# Changing a Minibinder Against Flavin Reductase, One Variant at a Time

The target is flavin reductase from Gluconacetobacter azotocaptans.

Target sequence: MISGDLFRRGMSRLAGAVCLITTSDAGGYHGFTASSVCSVTDDPPTLLVCMNRNVRSRETLLASKVVGVNVLAGHQHELANAFASASMTMEQRFAGGGWQPGATGAPLLAGAAVSFDCRLSESAEVGTHSVLFCEIMQVAFGAVDETLLWLDRNYHRLPLRRVQI

Starting binder sequence: MPLYRFDPDALAERGEVLDERDDYTTYAVEVPDRARDERRLVHVAVDPDGVALMLAYPDPAHGADTSGLTADELAALVEDALA

Here is the predicted structure of the unmutated complex.
Amino acid sequence: MISGDLFRRGMSRLAGAVCLITTSDAGGYHGFTASSVCSVTDDPPTLLVCMNRNVRSRETLLASKVVGVNVLAGHQHELANAFASASMTMEQRFAGGGWQPGATGAPLLAGAAVSFDCRLSESAEVGTHSVLFCEIMQVAFGAVDETLLWLDRNYHRLPLRRVQI
Amino acid sequence: MPLYRFDPDALAERGEVLDERDDYTTYAVEVPDRARDERRLVHVAVDPDGVALMLAYPDPAHGADTSGLTADELAALVEDALA
């Protein structure tokens, strides 16, 4: 069994697309930043998200069962930080972007590289995290040139298409 | 949110500039993470007077807001690192 330090050092080399994971209830919008998002299957269309049990949005997400997965454009690092901020309220987090509800009611980010409008189909508890299996109901694409990545514990911008010379 | 203030000269000397805007600058400040026996980066956005607009402890690979620290605890870690 490897140490937690070795695990974290190893995972820091695994690049991930930075996403805002969002949900809603009668009290308003909730969300947090994550790059622990993965395609699962296309039948039915399903992605997963690994959510830390200590995120403020956990109870709302599990109760509402609606999940927005908003893949950030390369310049949206301020939103990524806002949704990882200890000092910002949910109102402050959502003030920085343009938000529209999807068909499920989940908040979808205008100008994201892509937004997935999902329903939570099931979840599993693994140590400190919940693995959320999310069935994709709708997809919205933004007109963007870059995505935002998390690699080596830093933000990076990655072009969506190769520059032709 | 309580107002957090950091010395602008200490931020410029000890922090790494991540982004500069007309009305604020975002710094990365290295702090200890004693629970994990490692050092990590706090992102601090401040106005020209050093008043913090945002304190973030990004850990998106682990789906976390803050690694369990409050804003007061993060601010104290930043102050210690800038001292």
């Amino acid at each position: 069994m490897i140490s937690g330090d070795l695990f974290r050092r190893g995972m820091s080399r695994l690049a991930g697309a930075v996403c805002l994971i969002t949900t809603s209830d009668a009290g308003g919008y909730h969300g947090f930043t994550a790059s622990s998002v993965c395609s699962v299957t296309d039948d039915p269309p399903t992605l997963l998200v690994c959510m830390n049990r200590n995120v403020r949005s956990r109870e709302t997400l599990l109760a509402s069962k609606v999940v927005g997965v908003n893949v950030l454009a390369g310049h949206q690092h301020e939103l990524a930080n806002a949704f990882a901020s200890a000092s910002m309220t949910m109102e402050q987090r959502f003030a920085g972007g343009g938000w529209q509800p999807g068909a499920t009611g989940a908040p979808l980010l205008a100008g994201a590289a892509v937004s997935f409008d999902c329903r939570l189909s099931e979840s599993a508890e693994v140590g400190t995290h919940s693995v959320l299996f999310c069935e994709i109901m709708q997809v919205a694409f933004g007109a963007v040139d870059e995505t935002l990545l998390w690699l080596d514990r830093n933000y990076h911008r990655l072009p969506l298409r190769r520059v032709q010379i | 949110m309580p107002l957090y203030r950091f010395d602008p000269d200490a931020l410029a000397e000890r922090g790494e500039v991540l982004d500069e805007r007309d009305d604020y600058t975002t710094y990365a400040v290295e702090v200890p993470d004693r629970a994990r026996d490692e050092r990590r980066l706090v992102h601090v956005a401040v106005d020209p007077d050093g008043v913090a607009l945002m304190l973030a402890y990004p850990d998106p690979a682990h789906g976390a807001d803050t690694s369990g620290l409050t804003a007061d605890e993060l601010a104290a870690l930043v102050e210690d690192a800038l001292a």

Every structure and binding effect described here is a computational prediction; none comes from a laboratory measurement.

## Strands 3 and 1: the charged edge

Judged against the baseline, which here is the starting design, E38->D with L69->A is predicted to confer much weaker binding to the target. In the baseline, binder E38 on strand 3 forms salt bridges with target R8 and R153, though it also sits near the like-charged D5. L69, in a loop, only grazes A86. The variant gives no trustworthy pose, so its contacts can't explain the result. Aspartate keeps the charge on a shorter side chain, which may reach the arginines less well, but the two changes can't be separated. Neither is kept.

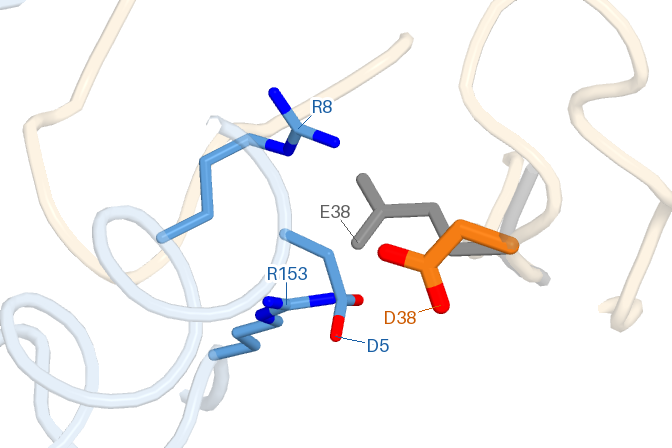
The E38->D change laid onto the earlier design's pose, with the old side chain in gray, the new one in orange and target residues D5, R8 and R153 in blue. Each close-up shows one of several predicted models, with close polar atoms joined by dashes; the description keeps to bonds found in a majority of the models.

The variant R21->H appears, by prediction, to improve binding to the target. R21, on binder strand 1, forms a salt bridge with target E78. Histidine replaces it with a hydrogen bond to E78 and also lies against that residue, while the neighboring binder residue D19 now rests on H77. Perhaps a flat ring that can both touch and hydrogen-bond suits this spot better than a long charged chain. H21 joins the baseline.

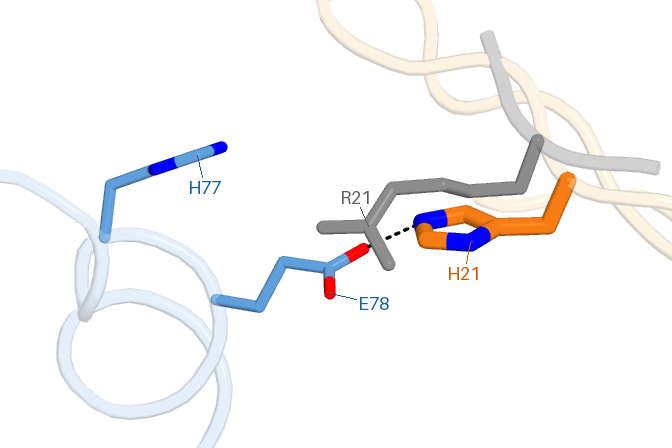
The R21->H change on strand 1, shown with target residues H77 and E78.

## Strand 4 and the loop beyond it

Once L55->F is made, the binder is predicted to grip the target more loosely than the baseline does. Residue 55 lies on binder strand 4, where its backbone hydrogen-bonds to S85 and S87 and pairs with the backbone of A86. With phenylalanine, the ring settles on S87, but the pairing with A86 is gone. The larger side chain may be accommodated only at some cost to the backbone around it. L55 stays.

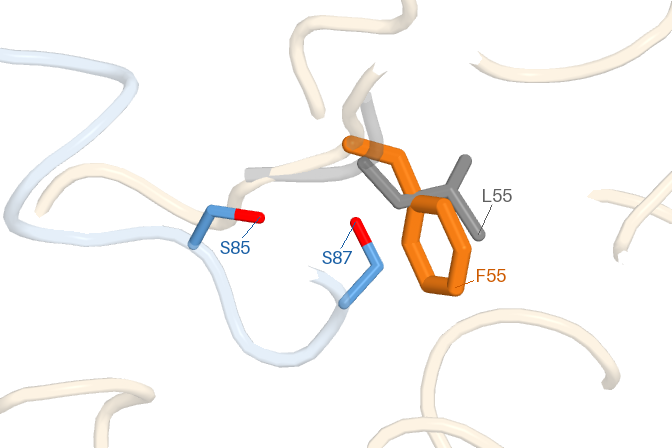
The L55->F change on strand 4, shown with target residues S85 and S87.

Judged against the baseline, A64->S, S67->H and L69->I together are predicted to confer improved binding to the target. All three sit in the loop between strand 4 and helix 2. S64 brushes T33, N52, N54 and V55, much as A64 did; H67 makes light contact with N54, where S67 had no steady partner; I69 still only grazes A86. Elsewhere, binder E38 now packs against R8, and the backbone of Y57 pairs with that of A84. These small shifts don't fully explain the gain, and no single change can claim it. All three are carried forward.

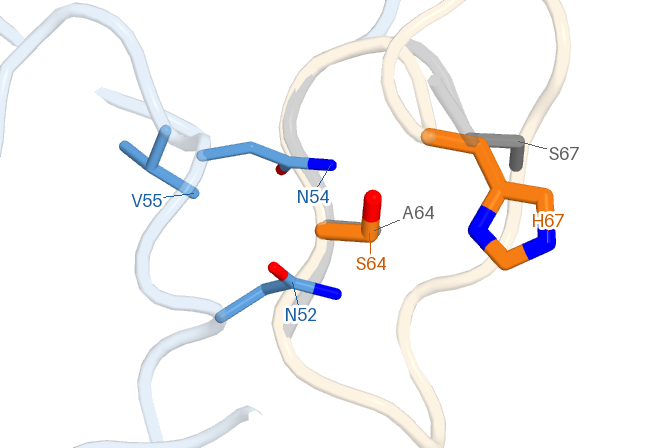
The A64->S and S67->H changes in the loop, shown with target residues N52, N54 and V55.

## Strand 2, and strand 4 revisited

The variant Y24->W appears, by prediction, to impair binding to the target. In the baseline, Y24 on binder strand 2 hydrogen-bonds to E78 and packs against it. Tryptophan is also aromatic, yet here it makes only glancing contact with E78 and no hydrogen bond, and binder M54 loses its packing on S85. Tyrosine's smaller, hydroxyl-bearing ring seems the better partner for this acidic residue. Y24 stays.

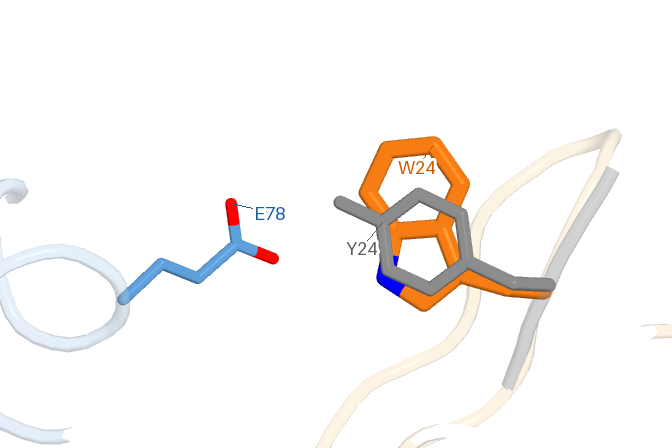
The Y24->W change on strand 2, shown with target residue E78.

Once L55->F is made again, now on the baseline that carries H21, S64, H67 and I69, the binder is predicted to grip the target more loosely than that baseline does. This time F55 keeps its backbone hydrogen bonds to S85, A86 and S87, and its ring packs on A86 and S87. The losses lie further along: the backbone hydrogen bonds from Y57 to A84, P60 to S35 and G63 to N52 all disappear, though S64 gains one with T33. The bulkier ring may be disturbing the loop that follows. L55 stays.

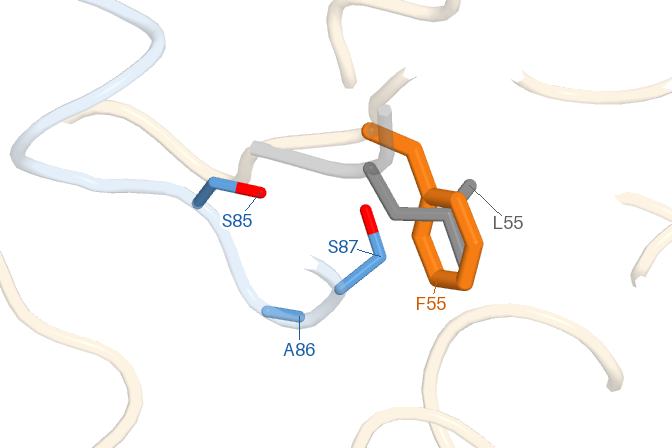
The L55->F change in its newer setting, shown with target residues S85, A86 and S87.

## The loop from P58 to G63

Judged against the baseline, A61->L, H62->N and G63->E together are predicted to confer much weaker binding to the target. L61 packs on M11 but loses its backbone hydrogen bond to S35. N62 gives up the packing of H62 on F7 and M11; its side chain bonds to the backbone of C50 instead, and its own backbone still bonds to H129. E63 lies against R8, but the backbone pairing of G63 with N52 is lost. Larger side chains may pull this close-fitting loop out of place, though the three effects can't be told apart. None is kept.

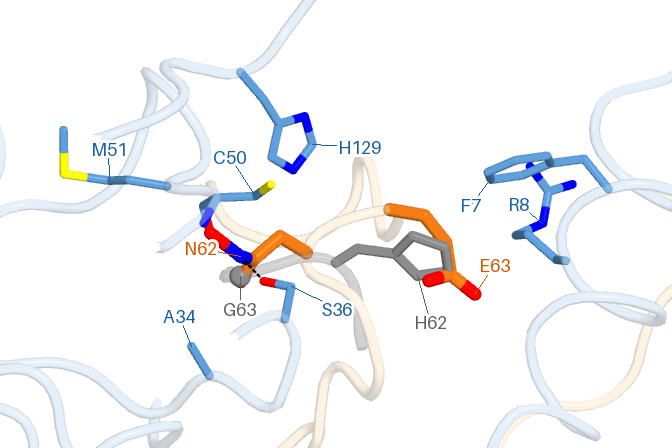
The H62->N and G63->E changes in the loop, shown with target residues F7, R8, A34, S36, C50, M51 and H129.

The variant L55->F with P58->M appears, by prediction, to improve binding to the target. F55 keeps its backbone hydrogen bonds and packs on S87. M58, in the loop just after strand 4, touches A84 as well as W150, where P58 reached only W150. Further off, binder E30 gains a salt bridge with R153 and L41 packs on W150 and R153, while E38 gives up its bridge to R153. Since F55 alone scored as a loss on this same baseline, the gain depends on M58 being present; perhaps its flexible side chain helps the loop adapt to the ring. M58 alone is untested. Both changes join the baseline.

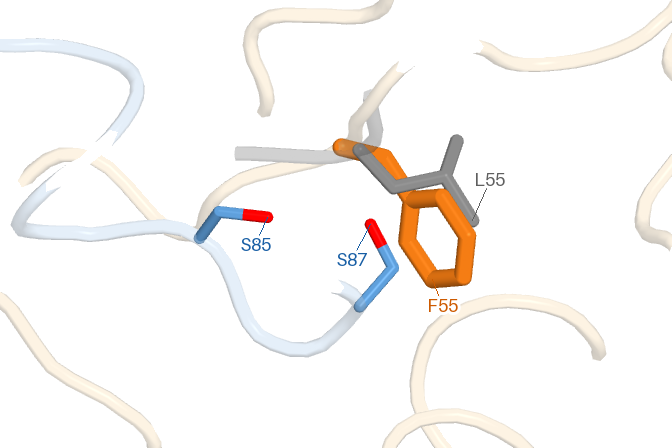
The L55->F change as made alongside P58->M, shown with target residues S85 and S87.

## Strand 3: H43 and L41

Once H43->F is made, the binder is predicted to grip the target far more loosely than the baseline does. H43, on binder strand 3, hydrogen-bonds to N81 and packs on N81, W150 and Y155. The variant yields no reliable pose, so its contacts can't be compared. Phenylalanine keeps an aromatic ring but cannot make a side-chain hydrogen bond, which may be part of the problem. H43 stays.

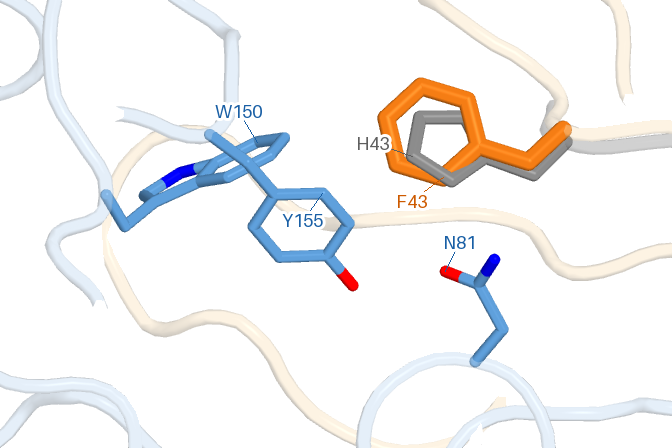
The H43->F change on strand 3, shown with target residues N81, W150 and Y155.

Judged against the baseline, H43->R with D65->E is predicted to confer much weaker binding to the target. R43 merely skims N81, W150 and Y155. E65, in the loop before helix 2, keeps its salt bridge with R93 but loses the one with R56, along with the hydrogen bond to that residue's backbone. The whole pose shifts, and D19 and H21 lose their hydrogen bonds to H77 and E78. Arginine's long charged chain may fit poorly beside the aromatic residues, but the variant can't say which change does the harm. Neither is kept.

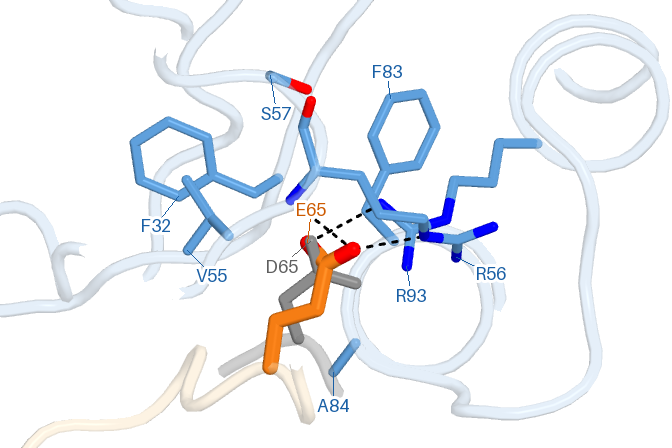
The D65->E change, shown with target residues F32, V55, R56, S57, F83, A84 and R93.

The variant H43->D appears, by prediction, to impair binding to the target severely. D43 forms a salt bridge with R153, but the contacts of H43 with N81, W150 and Y155 are gone. D19 and H21 again lose their hydrogen bonds, and binder R40 moves against the like-charged R8. A small acid has no ring to cover the aromatic residues, and the new bridge apparently does not make up for that. H43 stays.

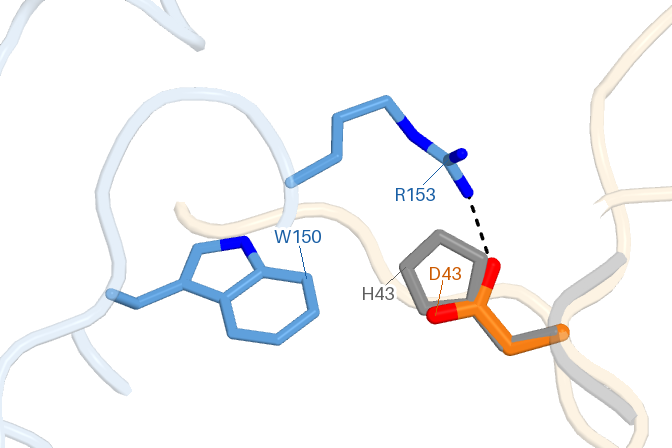
The H43->D change, with the old binder laid onto the new pose, shown with target residues W150 and R153.

Once L41->D is made, the binder is predicted to grip the target far more loosely than the baseline does. L41, also on strand 3, packs on W150 and R153. D41 forms a salt bridge with R153 but no longer packs on W150, and the hydrogen bonds of D19 and H21 vanish here too. Replacing a nonpolar side chain with a charged one probably sacrifices the contact with tryptophan. L41 stays.

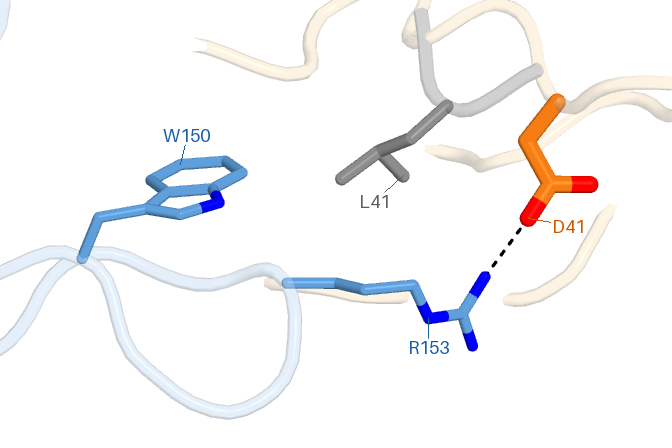
The L41->D change on strand 3, shown with target residues W150 and R153.

## The middle of strand 4

Judged against the baseline, F55->D is predicted to confer much weaker binding to the target. F55 packs on S87 while its backbone bonds to S85, A86 and S87. No dependable pose emerges for the variant, so the contacts leave the cause open. Aspartate swaps a nonpolar ring for a small charge, which probably suits this packed strand badly. F55 stays.

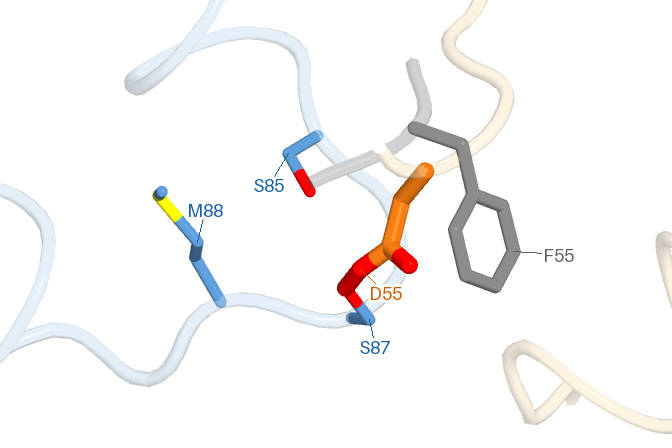
The F55->D change on strand 4, shown with target residues S85, S87 and M88.

The variant A56->N appears, by prediction, to impair binding to the target severely. A56 is the next residue on strand 4, where its small side chain packs on A84 and S85. Again the variant lacks a credible pose. Asparagine is larger and polar, and there may be little room for it against such small neighbors. A56 stays.

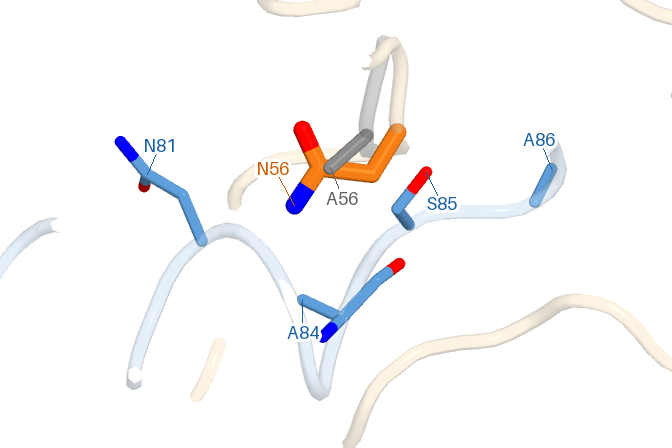
The A56->N change on strand 4, shown with target residues N81, A84, S85 and A86.

## The loop toward helix 2

Once G63->Y is made, the binder is predicted to grip the target far more loosely than the baseline does. G63 lies in the loop after strand 4, lightly touching F32, T33, A34, S36, N52 and V55. The variant's pose is too uncertain to interpret. With target residues on so many sides, a large tyrosine ring may simply not fit. G63 stays.

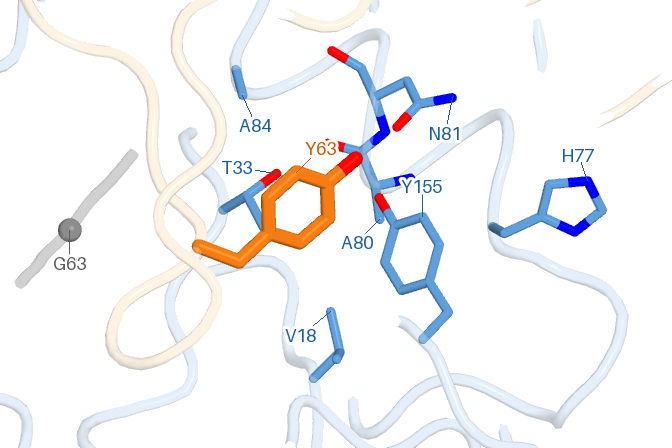
The G63->Y change laid onto the earlier design's pose, shown with target residues V18, T33, H77, A80, N81, A84 and Y155.

Judged against the baseline, T66->L with L74->A is predicted to confer much weaker binding to the target. T66, in the loop, packs on A86, and L74, on helix 2, grazes the same residue; L66 and A74 hold no steady contact. Nearby, S64 loses its backbone pairing with T33, and D65 loses its hydrogen bond to the backbone of R56. Leucine's bulk may displace the loop, but the loss can't be assigned to either change. Neither is kept.

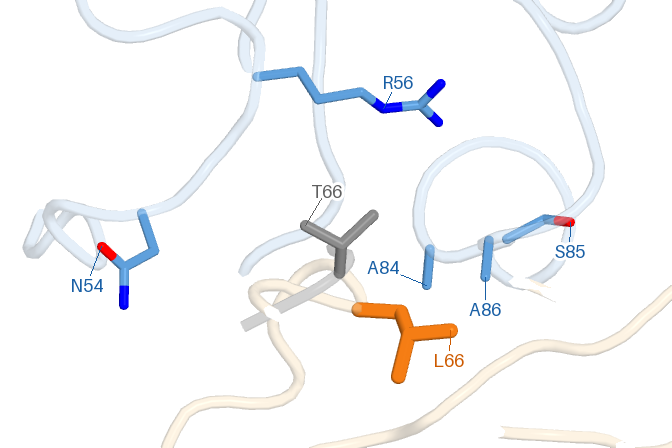
The T66->L change, shown with target residues N54, R56, A84, S85 and A86.

## The best design

The best design is therefore the baseline carrying H21, F55, M58, S64, H67 and I69, and it is predicted to bind far better than the starting design.

Best binder sequence: MPLYRFDPDALAERGEVLDEHDDYTTYAVEVPDRARDERRLVHVAVDPDGVALMFAYMDPAHGSDTHGITADELAALVEDALA

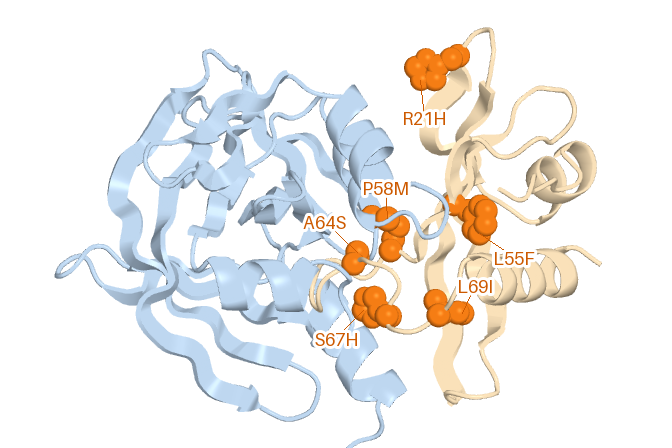
The whole complex, with the target in pale blue, the binder in pale orange and the side chains that differ from the start as orange spheres.

## What this target wants from a binder

At E78, the predictions favor modest aromatic side chains that can hydrogen-bond: histidine at 21 and tyrosine at 24, rather than arginine and tryptophan.

Around N81, W150 and Y155, they favor histidine at 43, which combines packing with a hydrogen bond, and a nonpolar leucine at 41. Aspartate at either position gains a salt bridge with R153 and is still predicted to lose badly, so charge is no substitute for packing here.

Along S85 to S87, strand 4 needs its backbone hydrogen bonds, a nonpolar side chain at 55 and a small one at 56. Phenylalanine at 55 is favored only in company with methionine at 58.

In the loop, glycine at 63 looks best left alone: tyrosine is predicted to fail there, as is glutamate, though only alongside other changes. Acids suit the target's arginines, with E38 facing R8, E30 facing R153 and D65 facing R56 and R93. Swapping aspartate and glutamate at 38 or 65 came out badly, but always with a second change, so that caution remains tentative.